Self-study: a nanobody on the AmbE carrier domain

The target is the carrier domain of AmbE, the AMB antimetabolite synthetase from Pseudomonas aeruginosa. Carrier domains of this kind hold a growing product on a flexible arm while partner enzymes work on it. Every structure and outcome below is a computer prediction; none comes from a binding experiment.

Target sequence: AEDSVELRRVLKVLSRVLGRPLAADQGFASAGGHSLLGVQAIAELRRLTGRQLSLGLLQGDPDAREVVRRCHAAD

The binder is a nanobody of 122 residues, numbered straight along its chain.

Starting nanobody sequence: QVQLVESGGGSAQPGGSLRLSCAVSGSIQSIINVGWFRQAPGKQRELVARIYVLLGATNYADSVKGRFTISRDNGWNTVYLQSNSLKPEDSAVYYCNVDSEDSTTIDEYDYWGQGTQVTVSS

Folding the sequences together gives this model.
Amino acid sequence: AEDSVELRRVLKVLSRVLGRPLAADQGFASAGGHSLLGVQAIAELRRLTGRQLSLGLLQGDPDAREVVRRCHAAD
Amino acid sequence: QVQLVESGGGSAQPGGSLRLSCAVSGSIQSIINVGWFRQAPGKQRELVARIYVLLGATNYADSVKGRFTISRDNGWNTVYLQSNSLKPEDSAVYYCNVDSEDSTTIDEYDYWGQGTQVTVSS
Repeated sequence: AEDSVELRRVLKVLSRVLGRPLAADQGFASAGGHSLLGVQAIAELRRLTGRQLSLGLLQGDPDAREVVRRCHAAD
Repeated sequence: QVQLVESGGGSAQPGGSLRLSCAVSGSIQSIINVGWFRQAPGKQRELVARIYVLLGATNYADSVKGRFTISRDNGWNTVYLQSNSLKPEDSAVYYCNVDSEDSTTIDEYDYWGQGTQVTVSS
């Protein structure tokens, strides 16, 4: 019931989309995540969470911890 | 590997209740969602309810909203479908389904139970 499972899964998605490991405090865009990769990441996160995540989910270069928070807030 | 064992099916009167259980074994880190599907004779299998491991979202078919509740224990060892206010239209074989992914390859896997019959008299 710890958020570490959530963080781990989000990191895995983002790293997979980027093609390289992403540190939990490293921003998606800063790690090379451009808009096409962002769309791919959002699609994967929608599949994993069942939530209607907006296409703006990754605005502002969030790291994985911030992405988890945004997924919780979605709706 | 994920393994599924279903129980709790049987007969009910209209307005009655049944609680279906799905014992789930396997790594929780690999499971995306657990769901209940049903299939009546001559019909396609349809989603009844689904619960997501990541963040706990639930989805229900419109035909069961307000009557059925999907839930799980704290360890995700068992997922339940509490089926209240049963109608003859709810008669079907109910299947537990797990959607999972391999953490390395991202390959997705579906696992299905053998099904449990629910029969609501008309």

The site on the target is mostly helical, with V5, E6, R8, R9, V10, K12, R16, L45, R47, L48, T49, C71 and H72 in helices and G50 and R51 in a loop. It is rich in positive charge, with a few greasy and small residues between the arginines and K12. The nanobody meets it with all three of its variable loops, CDR1, CDR2 and CDR3. Each trial changes the baseline, the best design so far, which at first is the starting nanobody.

Q: The first trial combines S30R in CDR1 with L54I and L55S in CDR2. In the baseline, S30 only grazes the target's R9. L54 lies against the target's E6 and T49. L55 covers the target's E6, T49, R51, C71 and H72, and its backbone hydrogen-bonds to R51. Are the three mutations together predicted to be harmful or helpful to the complex with the target?

A: Harmful, by prediction, and plainly so; the baseline stays. The model gives no trustworthy placement for the new side chains. One possible reason is that serine is too small and polar to replace L55's greasy contacts, but the trial cannot separate the three mutations.

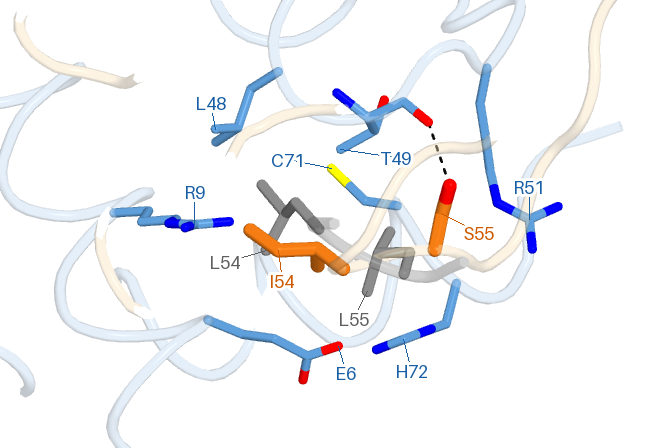
Close-up of L54I and L55S, with the old side chains gray, the new ones orange, and the target's E6, R9, L48, T49, R51, C71 and H72 blue. Here and below, any dashes link polar atoms that lie close in one sampled model; a bond that most other predictions lack is treated as absent in the text.

Q: L55D changes only the CDR2 leucine that covers the target's E6, T49, R51, C71 and H72 and bonds to R51 through its backbone. For this variant, indicate the direction of any predicted change in binding to the target.

A: Downward: binding is predicted to deteriorate by a large margin, and the baseline is kept. The variant has no reliable modelled pose. Aspartate brings a negative charge in place of a greasy side chain, probably a poor exchange beside the target's own acid, E6, even with R51 close by.

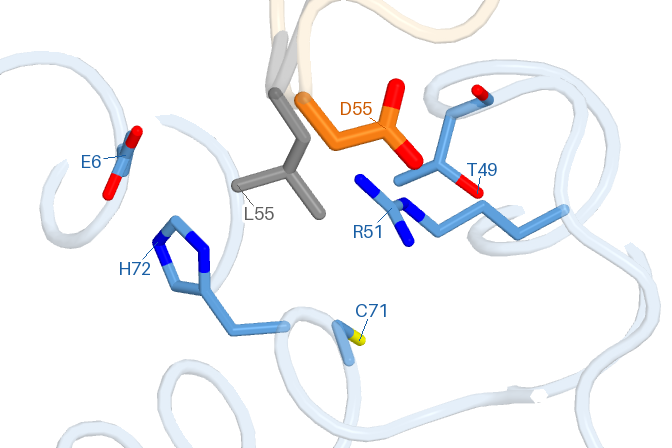
Close-up of L55D, laid onto the earlier design's pose, with the target's E6, T49, R51, C71 and H72.

Q: E108T is in CDR3. The glutamate rests on the target's R47 and forms a salt bridge with it. Would this mutation be expected to compromise the hold of the binder on the target?

A: Unlikely; the predicted hold stays about the same, and the baseline does not change. T108 only brushes R47, and the salt bridge is gone. The binder's E101 also pairs with R47 in the baseline, which may be why this loss costs so little.

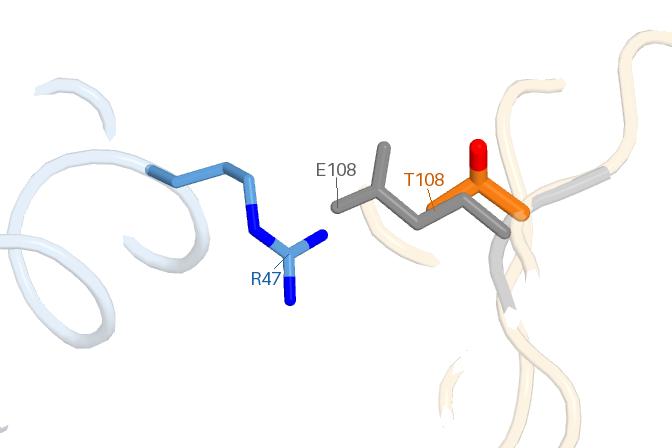
Close-up of E108T, with the target's R47.

Q: This trial joins Y52E and L55S in CDR2 to S103A in CDR3. Y52 lies against the target's T49 and G50, L55 makes the broad contacts already described, and S103 hydrogen-bonds to the target's K12. Is the combination predicted to be harmful or helpful?

A: Harmful, with a large predicted loss, so the mutations are not carried forward. None of the three new residues can be placed with confidence. The set gives up an aromatic ring, a greasy side chain and a polar contact at once, and this trial alone cannot say which loss matters most.

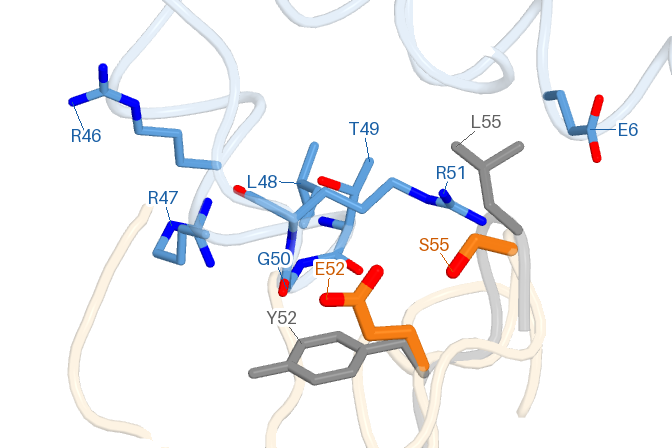
Close-up of Y52E and L55S, laid onto the earlier design's pose, with the target's E6, R46, R47, L48, T49, G50 and R51.

Q: Y52D replaces the CDR2 tyrosine that sits on the target's T49 and G50. For this variant, indicate the direction of any predicted change in binding.

A: Downward: a large deterioration is predicted, and the baseline stands. The modelled interface is no longer dependable. Aspartate is small and charged, so it probably cannot replace the broad contact of an aromatic ring, despite the arginines in the area.

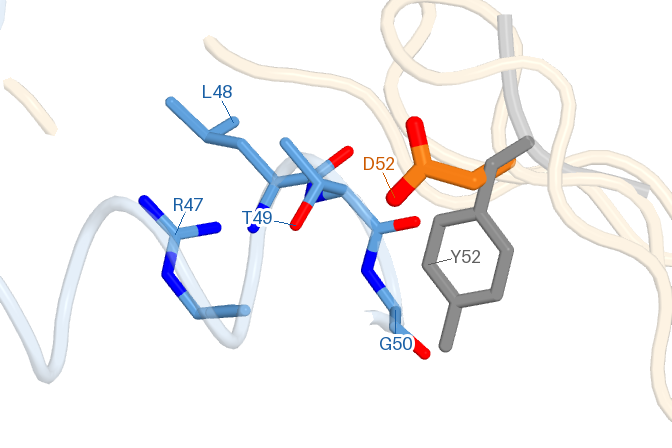
Close-up of Y52D, laid onto the earlier design's pose, with the target's R47, L48, T49 and G50.

Q: Q29D in CDR1 is tried together with Y52W and L55S in CDR2. Q29 makes only slight contact with the target's R8 and R9, Y52 rests on T49 and G50, and L55 has its wide greasy contact plus the backbone bond to R51. Would this set be expected to compromise the binder's hold?

A: Unlikely; the hold is predicted to stay about the same, and the baseline is unchanged. W52 keeps the contact with the target's T49 and G50 and adds a side-chain hydrogen bond to the backbone of R47. S55 touches T49 and R51 and bonds to the backbone of T49, while D29 barely meets R9. Elsewhere, the binder's S30 gains a backbone bond to R9 and E101 a salt bridge with R9, but I106 loses its contact with R16. These gains and losses may roughly cancel.

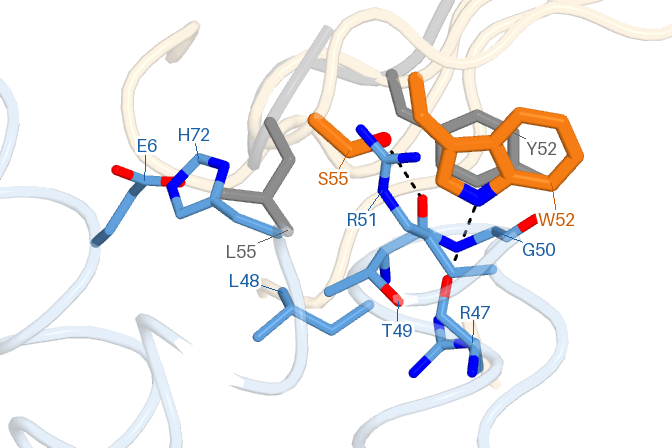
Close-up of Y52W and L55S, with the target's E6, R47, L48, T49, G50, R51 and H72.

Q: E101L removes a CDR3 glutamate that forms salt bridges with the target's R16 and R47, although it also sits near the like-charged E44. Is the mutation predicted to be harmful or helpful to the complex?

A: Harmful: binding is predicted to be worse, and E101 stays in the baseline. The leucine has no well-defined modelled position. It carries no charge to pair with the arginines, which probably outweighs any relief from E44.

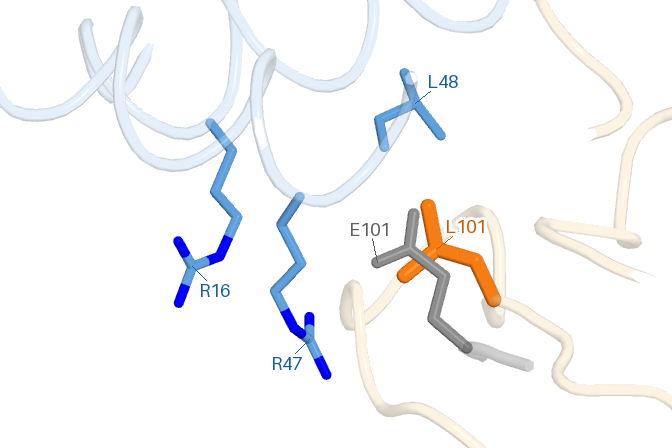
Close-up of E101L, with the target's R16, R47 and L48.

Q: S103A takes away the CDR3 side chain that hydrogen-bonds to the target's K12. For this variant, indicate the direction of any predicted change in binding.

A: No clear direction: predicted binding is about the same, and the baseline remains. A103 has only a faint contact with K12. The lost hydrogen bond was probably worth little.

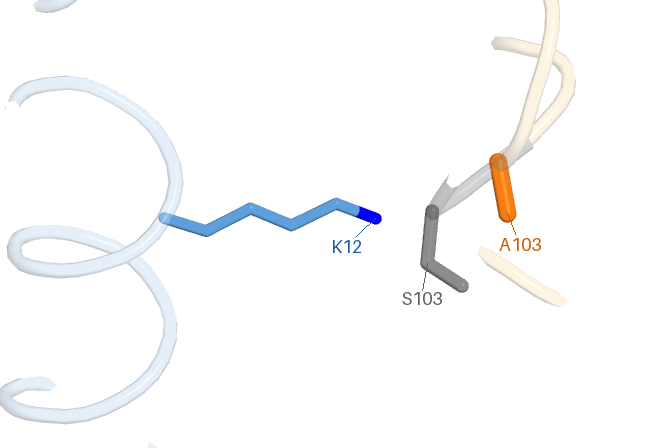
Close-up of S103A, with the target's K12.

Q: Y52E tests glutamate alone at the CDR2 position that rests on the target's T49 and G50. Would it be expected to compromise the hold of the binder on the target?

A: Yes, and heavily, according to the prediction; the baseline keeps Y52. No firm pose emerges for E52. It is longer than aspartate but still lacks a ring, so added length does not seem to make up for the lost aromatic surface.

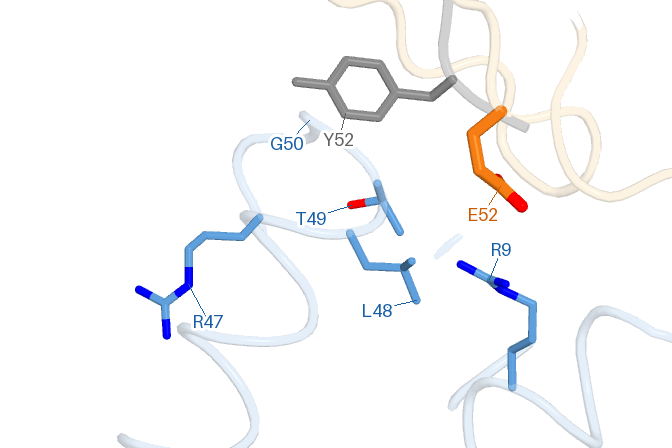
Close-up of Y52E, with the target's R9, R47, L48, T49 and G50.

Q: S30F puts a large aromatic side chain in CDR1, where the serine only just reaches the target's R9. Is this predicted to be harmful or helpful?

A: Neither; it is predicted to be roughly neutral, and the baseline is not replaced. F30 still has only a marginal contact with R9. The extra size seems to find no useful surface here.

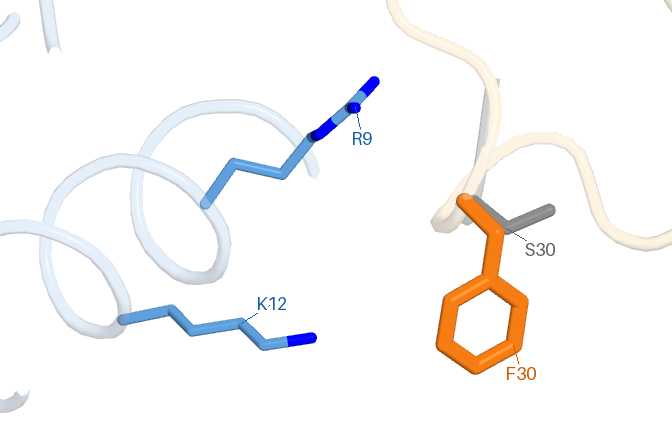
Close-up of S30F, with the target's R9 and K12.

Q: Y52H keeps a ring at the CDR2 position against the target's T49 and G50, but a smaller and more polar one. For this variant, indicate the direction of any predicted change in binding.

A: Downward: a large deterioration is predicted, and the mutation is dropped. The model cannot settle the complex. A ring alone is apparently not enough; the size of tyrosine's ring probably matters too.

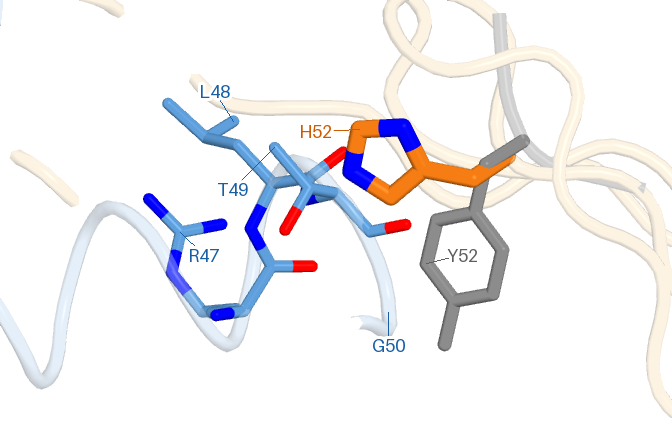
Close-up of Y52H, laid onto the earlier design's pose, with the target's R47, L48, T49 and G50.

Q: L54A trims the CDR2 leucine that lies on the target's E6 and T49. Would this be expected to compromise the binder's hold?

A: Yes, it is predicted to weaken it, and the baseline retains L54. The pose becomes uncertain. Alanine is greasy but much smaller, so it probably covers too little of the target.

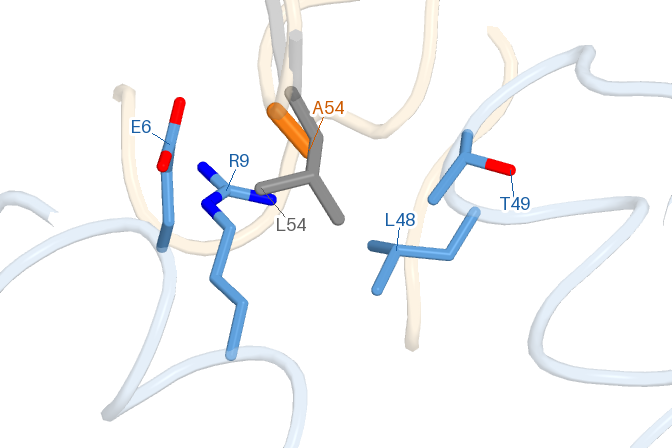
Close-up of L54A, with the target's E6, R9, L48 and T49.

Q: I32G strips the side chain from a CDR1 residue that rests on the target's R47 and L48. Is it predicted to be harmful or helpful?

A: Harmful: predicted binding is worse, and I32 is kept. The modelled contacts are no longer reliable. Glycine has no side chain to cover L48, which is the likely cost.

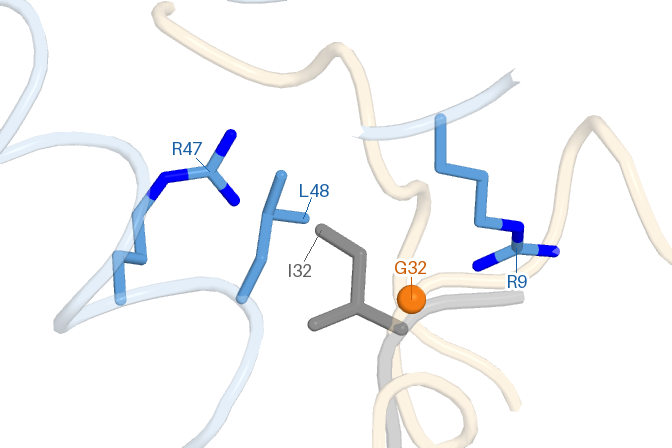
Close-up of I32G, with the target's R9, R47 and L48.

Q: S103E returns to the CDR3 serine that hydrogen-bonds to the target's K12, now bringing a longer, negatively charged side chain. For this variant, indicate the direction of any predicted change in binding.

A: Upward: a large improvement is predicted, and S103E enters the baseline. E103 lies against K12 and forms a salt bridge with it. Opposite charges probably make this a stronger partnership than the serine's hydrogen bond.

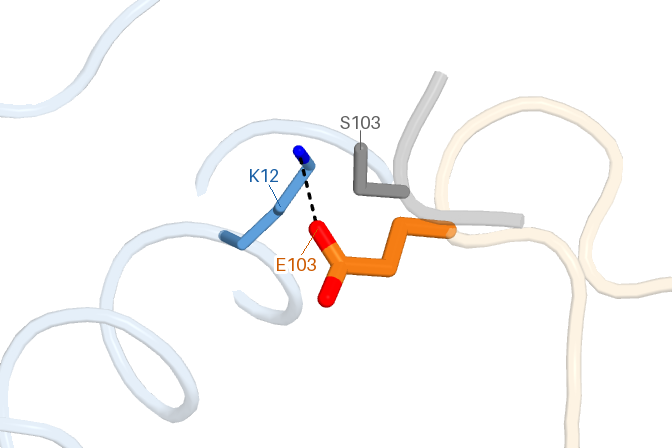
Close-up of S103E, with the target's K12.

Q: L55G, made on the baseline that carries E103, removes the whole side chain that covers the target's E6, T49, R51, C71 and H72. The backbone of L55 also bonds to R51. Would this be expected to compromise the binder's hold?

A: Unlikely; the hold is predicted to tighten by a large margin, and L55G joins the baseline. The backbone of G55 now hydrogen-bonds to the target's E6, R51 and H72. Nearby, the binder's L54 gains contact with V10 and C71 but leaves R9, and A57 now touches R51. With no side chain in the way, glycine probably lets the two surfaces come closer.

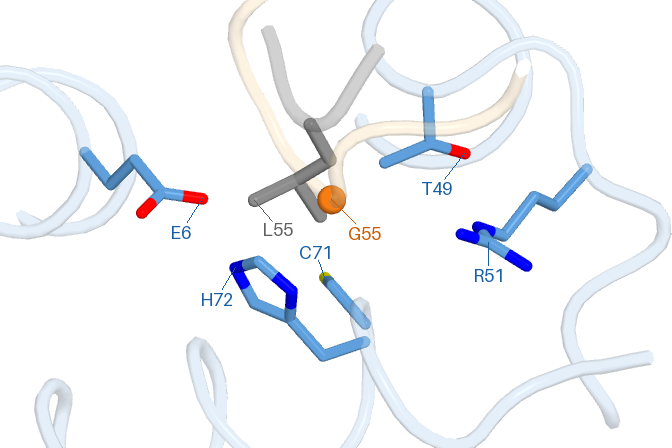
Close-up of L55G, with the target's E6, T49, R51, C71 and H72.

Q: Q29D and S30N in CDR1 are combined with D99R in CDR3. In the current baseline, Q29 rests on the target's R8 and its backbone bonds to R9, S30 barely reaches R9, and D99 has no steady contact with the target. Is the set predicted to be harmful or helpful?

A: Helpful: a plain improvement is predicted, and all three mutations join the baseline. D29 forms a salt bridge with R8, and N30 hydrogen-bonds to K12. R99 still has no steady contact, so its part is unexplained. The new CDR1 contacts suit a basic surface, but the credit cannot be divided among the three.

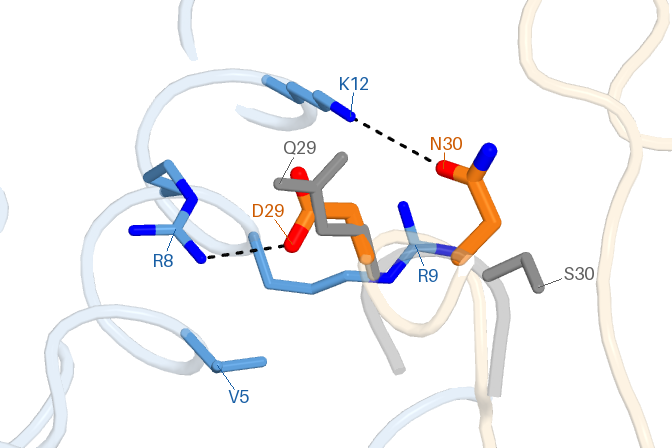
Close-up of Q29D and S30N, with the target's V5, R8, R9 and K12.

The last baseline is the best design overall, and it is predicted to bind far better than the starting nanobody. It carries Q29D, S30N, L55G, D99R and S103E.

Final nanobody sequence: QVQLVESGGGSAQPGGSLRLSCAVSGSIDNIINVGWFRQAPGKQRELVARIYVLGGATNYADSVKGRFTISRDNGWNTVYLQSNSLKPEDSAVYYCNVRSEDETTIDEYDYWGQGTQVTVSS

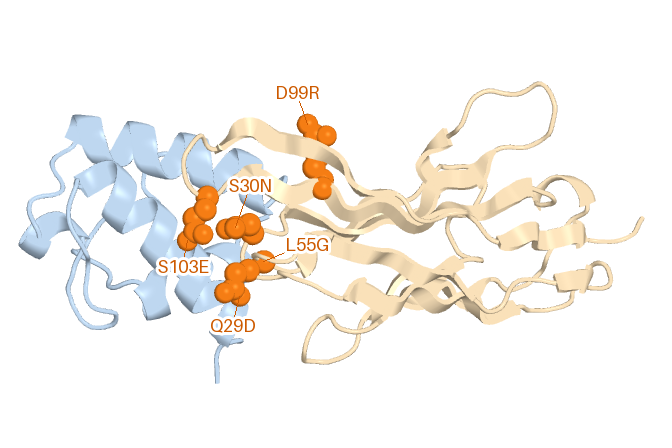
The whole final complex, with the target pale blue, the binder pale orange, and the side chains that differ from the start shown as orange spheres.

What does this target want from a binder? The predictions favor acids facing its basic patch, at chosen positions. E103 opposite K12 is the clearest case, and E101, paired with R9 and R47 in the final model, should stay acidic. D29 opposite R8 and N30 opposite K12 look promising, though they were tested only together and alongside D99R. E108 pairs with R47 but seems replaceable, at least in the starting design.

The CDR2 loop needs shape more than charge. Position 52 calls for a large aromatic residue over T49 and G50: aspartate, glutamate and histidine all do badly there, while tryptophan appears tolerable in the one mixed set that includes it. Position 54 needs a greasy side chain with more reach than alanine, and leucine is the safest choice, since isoleucine was seen only in a losing combination. Position 55 favors glycine, whose backbone does the bonding; aspartate is to be avoided, and serine has mixed results, always in company. In CDR1, I32 should keep its greasy cover on L48. The main thing to avoid is placing an acid wherever arginines are near: at positions 52 and 55, that is predicted to cost far more than it gains.